# Refining a nanobody against a ribonuclease P protein

The starting design was a 115-residue nanobody (VHH) modelled against the protein component of Apibacter ribonuclease P, with its three binding loops spread over a helix, several strands and adjoining loops.

Target sequence: MNQKYSRNEHLKNYKQIQYLFENGVWVNKYPLKLIHCPNLDQATNFHKFGVSVSKRNYKRAVDRNYIKRLLRECFRLNKDQLYSAFSQPHLFMLLYVGKEIITYKDLEDTYKNLLNKCSFKEQV

Starting nanobody: QLQLVESGGGLVQAGGSMRLSCAASRNIELYPMGWHRQAPGKQRELVAKIILEFIYYADSVKGRFTISRDNTKNTVYLQMNSLKVEDTAVYYCAASNSEDNGTYWGQGTQVTVSS

This is the structural model for those sequences.
């Protein structure tokens, strides 16, 4: 699987984001939270992925944008693991809710652990 | 339980401005938060919604209304500019989240725009 974050994979549509947050399932591994649900949009057959960083913990946009870049890197490098946990296109939002800057290695390790929890839920 | 309390409504002349506030009883950062309104004899309609950094406005208020949130105060705001008589309604704050299984509504605040 490629390691890109293509435009088709960007979760930007307001109605999809609203649907996700009102109907999605949360998977948690501090400092990450992931919410996901099936993508029921008839016009697409793509997974949609978005990222967010807590404004409560990071007041400056530059700091939030830096962390968003790290989250997108986690997604790009581990797309196979994420997508293999789901049998159909899904909507995803990955949130960073931590208060402290962590290393990319620790963030990615946490992300992979978070994804393992998704695989167990889908198999059941 | 999440409690929502609206304030800031009242009487304003057409062309004027008003800011509504919605105070929440706990952290609302992960809640989709919205403003709805109900004019006499009409159904309640969505005016604006904020979900994290993503914002939606109804076509009838785009460019005139601004929704914002202060997560440190657990408060959502609706700044209403260039008010029209048709904006007259009771304005309600709403919150929903799949984790909490439900929609929470405030008591409503009356906005009356006079010509």
């Amino acid at each position: 699987m490629n390691q890109k974050y293509s435009r088709n994979e960007h979760l930007k549509n307001y109605k999809q984001i609203q649907y996700l947050f009102e109907n999605g399932v949360w998977v948690n591994k501090y400092p990450l939270k992931l919410i996901h649900c099936p993508n029921l949009d008839q016009a697409t057959n793509f997974h949609k992925f978005g990222v967010s960083v807590s404004k409560r913990n990071y007041k400056r946009a530059v700091d939030r944008n830096y962390i968003k870049r790290l989250l997108r890197e986690c997604f790009r490098l581990n797309k196979d693991q994420l997508y293999s946990a789901f049998s159909q296109p899904h909507l995803f939002m990955l949130l960073y809710v931590g208060k402290e800057i962590i290393t990319y290695k620790d963030l990615e390790d946490t992300y992979k652990n978070l994804l393992n929890k998704c695989s167990f839920k889908e198999q059941v | 339980q999440l409690q929502l309390v609206e304030s800031g409504g009242g009487l304003v002349q057409a062309g004027g401005s008003m800011r509504l506030s919605c105070a929440a009883s706990r952290n609302i950062e992960l809640y989709p938060m919205g403003w709805h309104r109900q004019a006499p004899g009409k159904q309640r309609e969505l005016v604006a919604k904020i979900i994290l950094e993503f914002i939606y406005y109804a076509d009838s208020v785009k460019g005139r209304f601004t929704i914002s949130r202060d997560n440190t105060k657990n408060t959502v705001y609706l700044q209403m500019n260039s008010l029209k008589v048709e904006d007259t309604a009771v304005y309600y704050c709403a919150a929903s989240n799949s984790e909490d299984n439900g929609t929470y509504w405030g008591q409503g605040t009356q906005v009356t725009v006079s010509s």

Residues are numbered sequentially along each chain, not by an antibody scheme, and belong to the nanobody unless marked as the target's.

CDR2 laid I51, L52, F54 and Y56 over a largely hydrophobic surface formed by target Y14, I17, Q18, F21, M93 and L95, while K49 formed a salt bridge with target E22. In CDR1, E29 hydrogen-bonded to target S54, L30 lay against target K33, and P32 met target F21. CDR3 ran along target F21 to G24 and reached target W26.

All structures and outcomes here were computed, and none was measured in an assay.

## Mutant 1: F54Y+N101R

F54Y+N101R was predicted to enhance affinity over the starting design and became the current lead. With its added hydroxyl, residue 54 kept target I17 but exchanged target M93 for the more polar Y14. Framework N74 gained a hydrogen bond to target R56. Residue 101, in CDR3, made no lasting contact before or after, although its contribution could not be excluded.

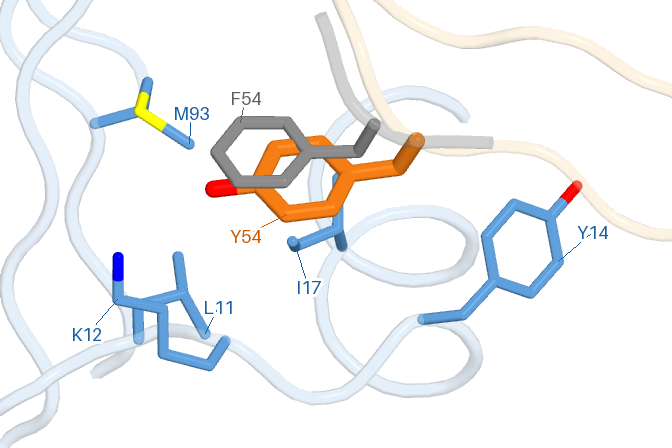
F54Y, with the old side chain in gray, the new one in orange, and target residues including Y14, I17 and M93 in blue. Here and below, any dashes link polar atoms that lie close in one sampled model; only those that persist from model to model count as bonds in the text.

## Mutant 2: N27Y+E29Y+Y54W

With N27Y+E29Y+Y54W, predicted binding deteriorated. Y27 hydrogen-bonded to target R56, but framework N71 and N74 released it. Y29 lost the glutamate's hydrogen bonds to target S54 and the target K55 backbone, and W54 traded target Y14 for M93. The added aromatic bulk may have been poor compensation for the lost carboxylate.

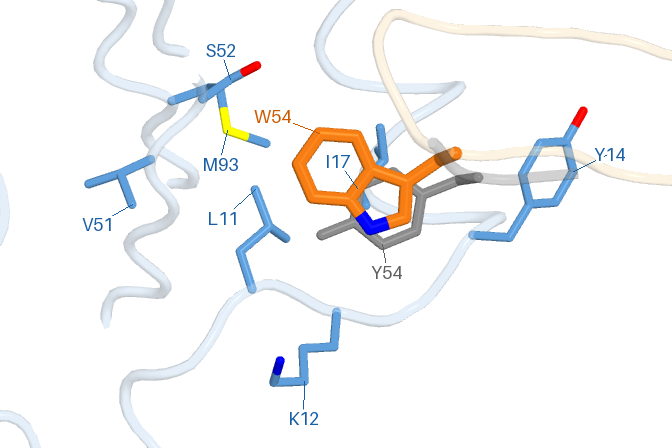
Y54W beside target Y14, I17 and M93.

## Mutant 3: L30F+S98D

L30F+S98D appeared to disfavor modelled binding strongly. In the current lead, L30 rested on target K33, and S98 hydrogen-bonded to the backbone of target F21 and G24. The mutant could not be placed reliably, so its contacts were unknown. Aspartate, unlike serine, normally cannot donate a side-chain hydrogen bond, which offers one possible explanation.

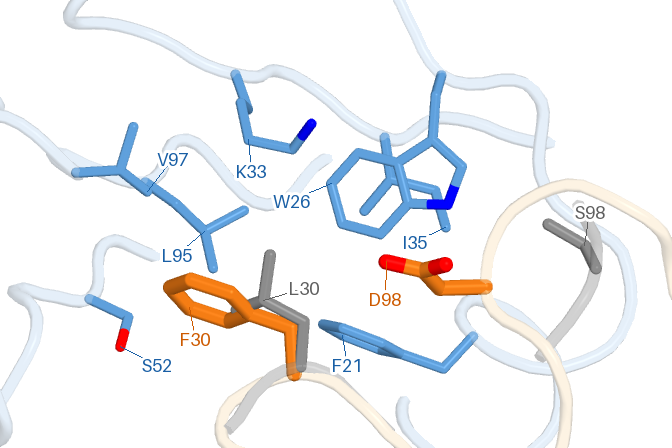
S98D and L30F, overlaid on the earlier design's pose, near target F21, W26 and K33.

## Mutant 4: I28V+S96F

I28V+S96F was computed to enhance affinity, and both replacements were carried forward. S96 had only grazed target E22, whereas F96 packed against it, plausibly covering its methylene groups. Nearby, S98 shifted a hydrogen bond from target G24 to W26, and R101 bonded to the backbone of target E22 and N23. Residue 28 had no stable contact in either form, so any effect there was probably indirect.

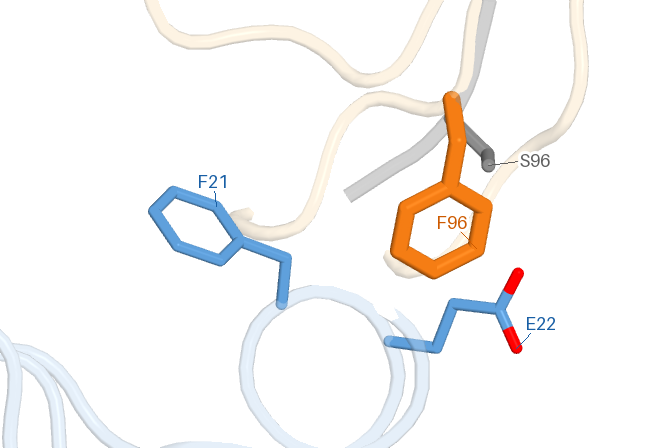
S96F beside target F21 and E22.

## Mutant 5: P32V+I51V+I55A

With P32V+I51V+I55A, predicted binding improved, making this the current lead. V32 kept target F21 and added target E22. The shorter V51 retained target Q18 and F21 but gave up target Y14 and I17, while A55 stayed peripheral. CDR3 gained contacts with target G24 and W26 as CDR2 shed others, suggesting that the replacements together reseated the loops.

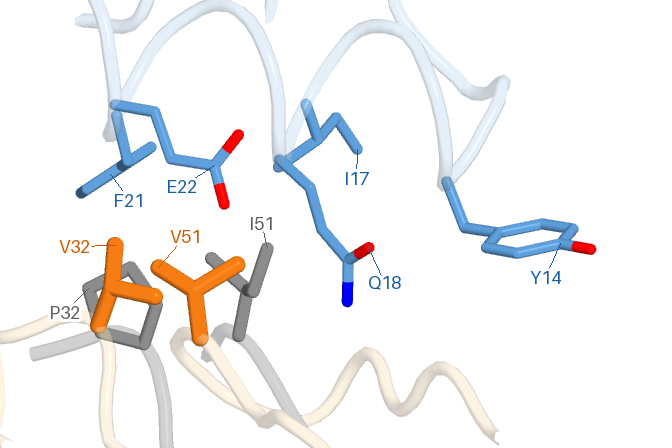
I51V and P32V with target Y14, I17, Q18, F21 and E22.

## Mutant 6: L30W+V32Y+L52I

L30W+V32Y+L52I appeared to disfavor binding markedly in the prediction. W30 left target W26 and K33 for the region around target S52 and L95. Y32 added target Q18, and I52 lost target M93. The large rings touched more of the target, but may have disturbed the fit around them.

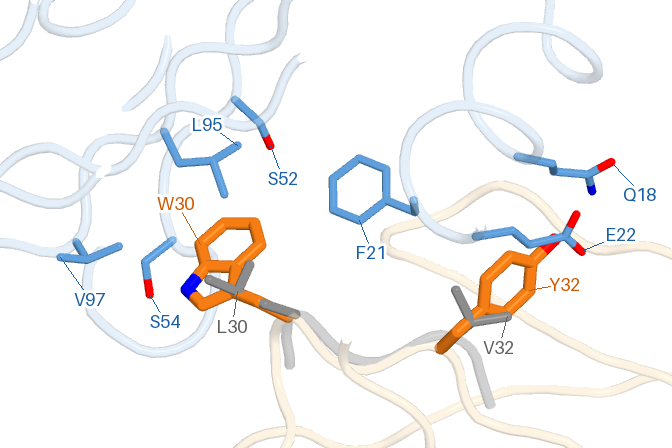
L30W and V32Y among target F21, E22, S52, L95 and V97.

## Mutant 7: N97D+D100T

N97D+D100T was predicted to preserve affinity and was not adopted. D97 lost the asparagine's hydrogen bond to target W26, and residue 100 remained without a stable partner. R101 gained bonds to the backbone of target E22 and G24, perhaps offsetting the losses.

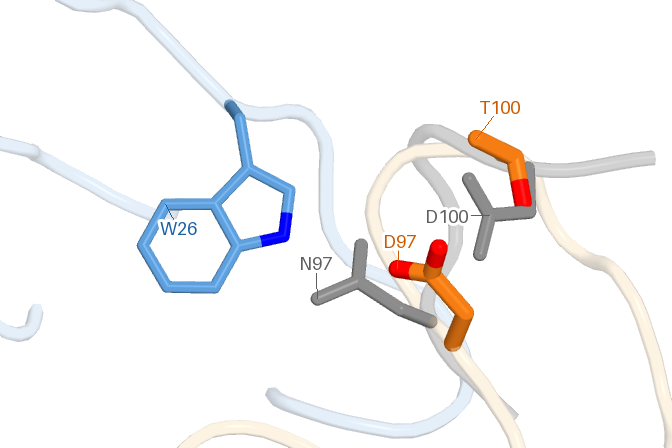
N97D and D100T near target W26.

## Mutant 8: E29Q+L30A

With E29Q+L30A, computed binding deteriorated sharply. Q29 still touched target S54 but no longer hydrogen-bonded to it or to the backbone of target K55 and R56. A30 fell short of target K33. A carboxylate suits a cluster of hydroxyl and backbone donors, so either neutralizing it or shortening the leucine could have been costly.

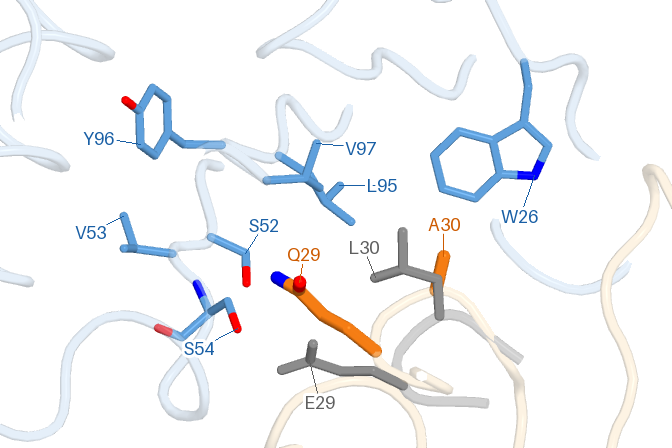
E29Q and L30A near target W26, S54 and L95.

## Mutant 9: L52F+Y56H

L52F+Y56H appeared to weaken modelled binding greatly. F52 kept target F21 but moved from target M93 to L95, and H56 settled against target Y14. E29 lost its bond to the target R56 backbone. A rigid ring may have fitted this hydrophobic patch less well than leucine.

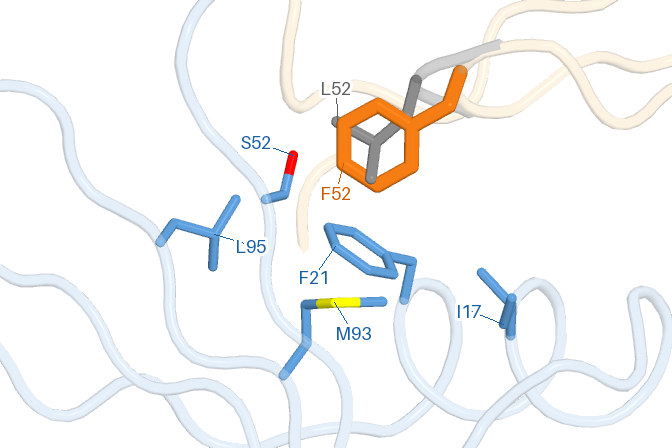
L52F among target F21, M93 and L95.

## Mutant 10: L52F+Y54V

L52F+Y54V was predicted to lower affinity substantially. F52 again lost target M93, this time reaching target S52 and L95. V54 kept target Y14 and its own backbone bond to target Q18, but lost target I17. Both replacements thus removed hydrophobic contacts, a plausible source of the decline.

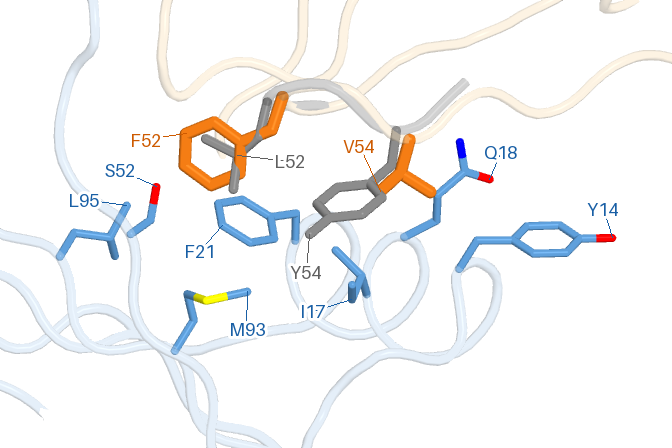
L52F and Y54V with target Y14, I17, F21, M93 and L95.

## Mutant 11: V32L+K49Q

With V32L+K49Q, expected binding declined. L32 exchanged target F21 for Q18, and Q49 formed a hydrogen bond to target Q18 in place of the salt bridge with target E22. Gains elsewhere, including a salt bridge from E53 to target K68, apparently did not compensate.

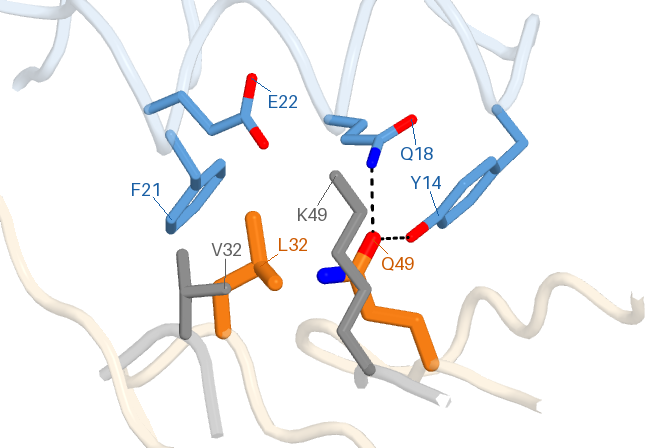
V32L and K49Q beside target Q18, F21 and E22.

## Mutant 12: V32I+Y54F+F96L

V32I+Y54F+F96L appeared to disfavor predicted binding strongly. I32 and L96 kept their predecessors' partners, but F54 lost target Y14 and the backbone bond to target Q18. E99 also lost its polar links to target N28 and K33. Conservative replacements seemed, in combination, to loosen both CDR2 and CDR3.

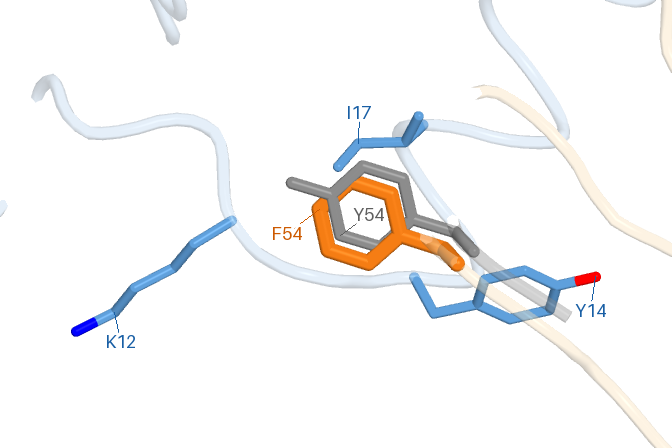
Y54F near target K12, Y14 and I17.

## Mutant 13: L30N+Y56L+F96Y

L30N+Y56L+F96Y was computed to lower affinity greatly. L56 packed against target Q18, and Y96 added a hydrogen bond to the target E22 backbone. The visible loss was between residue 30 and target K33, whose aliphatic stem probably suits leucine better than a polar amide, though N30 was not tested alone.

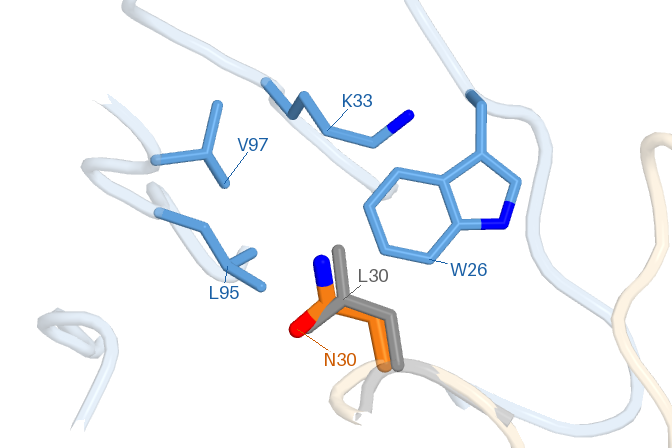
L30N beside target W26 and K33.

## Mutant 14: Y54L+S98T

With Y54L+S98T, predicted binding held steady, and the current lead was retained. L54 still covered target Y14 and I17, without the backbone bond to target Q18. T98 preserved the hydrogen bonds to target G24 and W26 and added packing against target E22 and N23. In this pairing, an aromatic ring at 54 seemed dispensable.

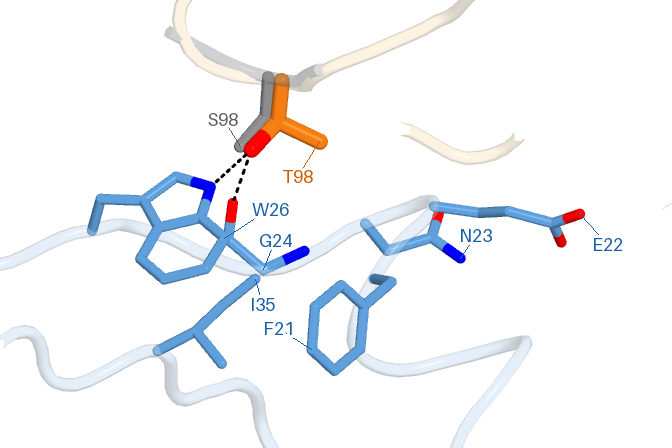
S98T along target E22, N23, G24 and W26.

## Mutant 15: V32N+Y54W+E99S

V32N+Y54W+E99S appeared to impair modelled binding severely. N32 lost target E22, and W54 gained target M93 while losing the bond to target Q18. S99 kept none of the glutamate's contacts with target W26, N28 and K33, presumably because it lacked both the reach and the charge.

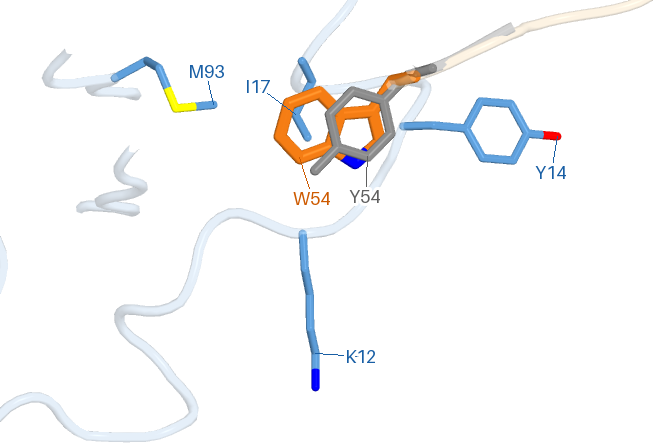
Y54W with target K12, Y14, I17 and M93.

## Mutant 16: I50Q+L52F

I50Q+L52F was predicted to lower affinity sharply. Residue 50, previously without a stable contact, now brushed target Q18, while F52 again traded target M93 for L95. Large declines alongside three different partners implicated L52F, although no mutant isolated it.

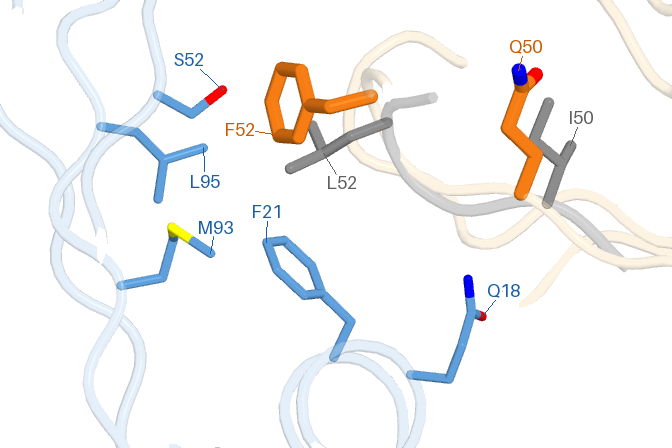
L52F and I50Q near target Q18, F21, M93 and L95.

## Mutant 17: F96L+S98E

With F96L+S98E, computed binding deteriorated greatly. L96 still met target E22, but E98 only skimmed the surface, losing the hydrogen bonds to target G24 and W26. L52 also lost target M93. A longer, acidic side chain close to target E22 may have been both crowded and repelled.

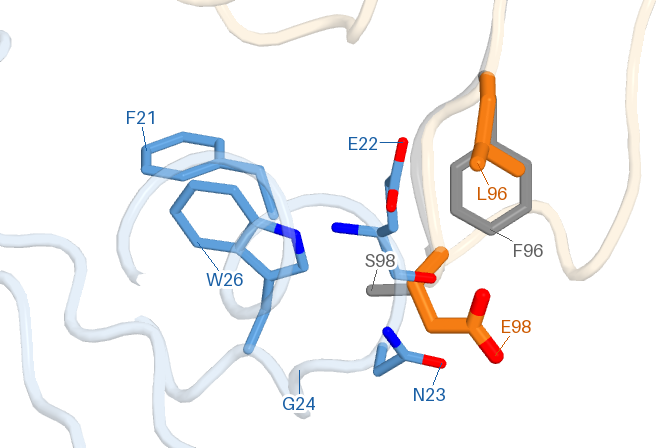
S98E and F96L beside target E22, G24 and W26.

## Mutant 18: Y54I+E99M

Y54I+E99M appeared to disfavor predicted binding. I54 packed against target Y14, I17 and Q18 but lost its backbone hydrogen bond. M99 retained target W26 without the hydrogen bond to target N28 or the salt bridge with target K33, suggesting that length alone could not replace the carboxylate.

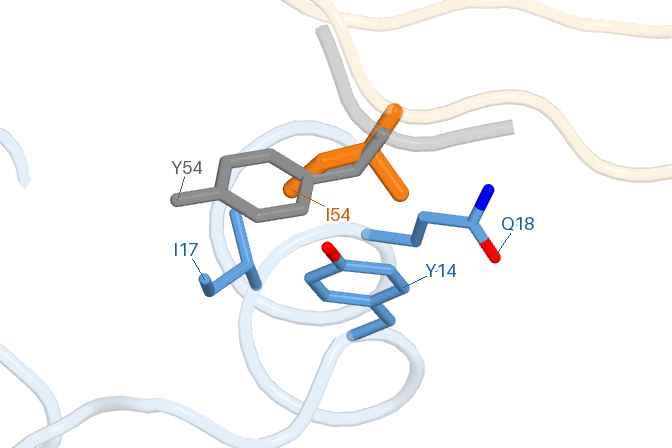
Y54I beside target Y14, I17 and Q18.

## Mutant 19: N27Y+Y56S

N27Y+Y56S was predicted to preserve affinity and was not carried forward. Y27 added a hydrogen bond to target R56, while E29, N71 and N74 lost theirs to that residue. S56 touched target Y14 and bonded to target Q18, which the tyrosine had merely grazed. Gains and losses apparently balanced.

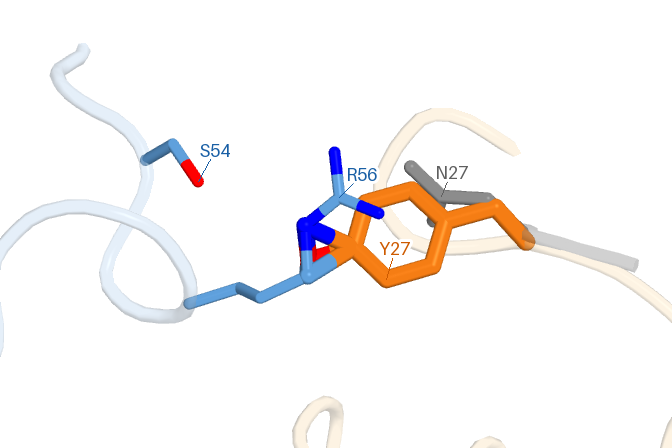
N27Y near target S54 and R56.

## The final design and the target's preferences

Mutant 5 was the best design overall, with a confidently modelled interface and far better predicted binding than the start. It carried I28V+P32V+I51V+F54Y+I55A+S96F+N101R.

Final nanobody: QLQLVESGGGLVQAGGSMRLSCAASRNVELYVMGWHRQAPGKQRELVAKIVLEYAYYADSVKGRFTISRDNTKNTVYLQMNSLKVEDTAVYYCAAFNSEDRGTYWGQGTQVTVSS

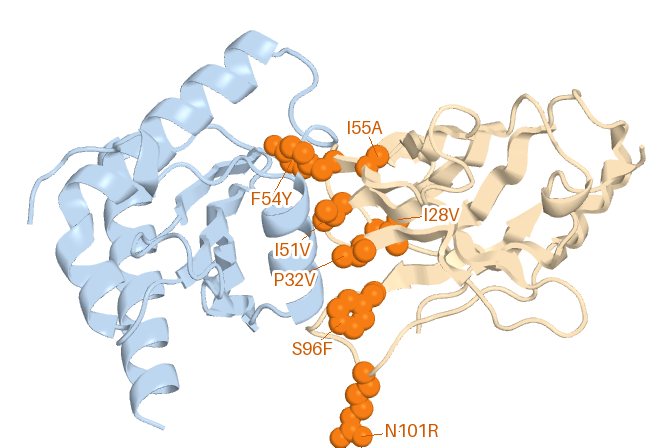
The final complex, with the target in pale blue, the nanobody in pale orange, and side chains that differ from the start as orange spheres.

Because replacements always came in groups, preferences at single positions remain inferences. Over the target helix and neighboring strands, the predictions favored compact hydrophobic side chains: V32 and V51 on target F21, and L52 spanning target F21 and M93. They also favored F96 against target E22, and a residue at 54 covering target Y14 and I17, either tyrosine or, alongside T98, leucine.

Around this core, they favored E29 at the target S54 to R56 loop, L30 against target W26 and K33, K49 opposite target E22, and E99 beside target N28 and K33. Position 98 suited a small hydroxyl side chain bonding to target G24 and W26. Positions 27, 56, 97 and 100 tolerated some change.

The predictions argued against phenylalanine at 52, acids at 98, tryptophan at 54, replacing L30, V32 or F96, and removing the charges at 29, 49 and 99.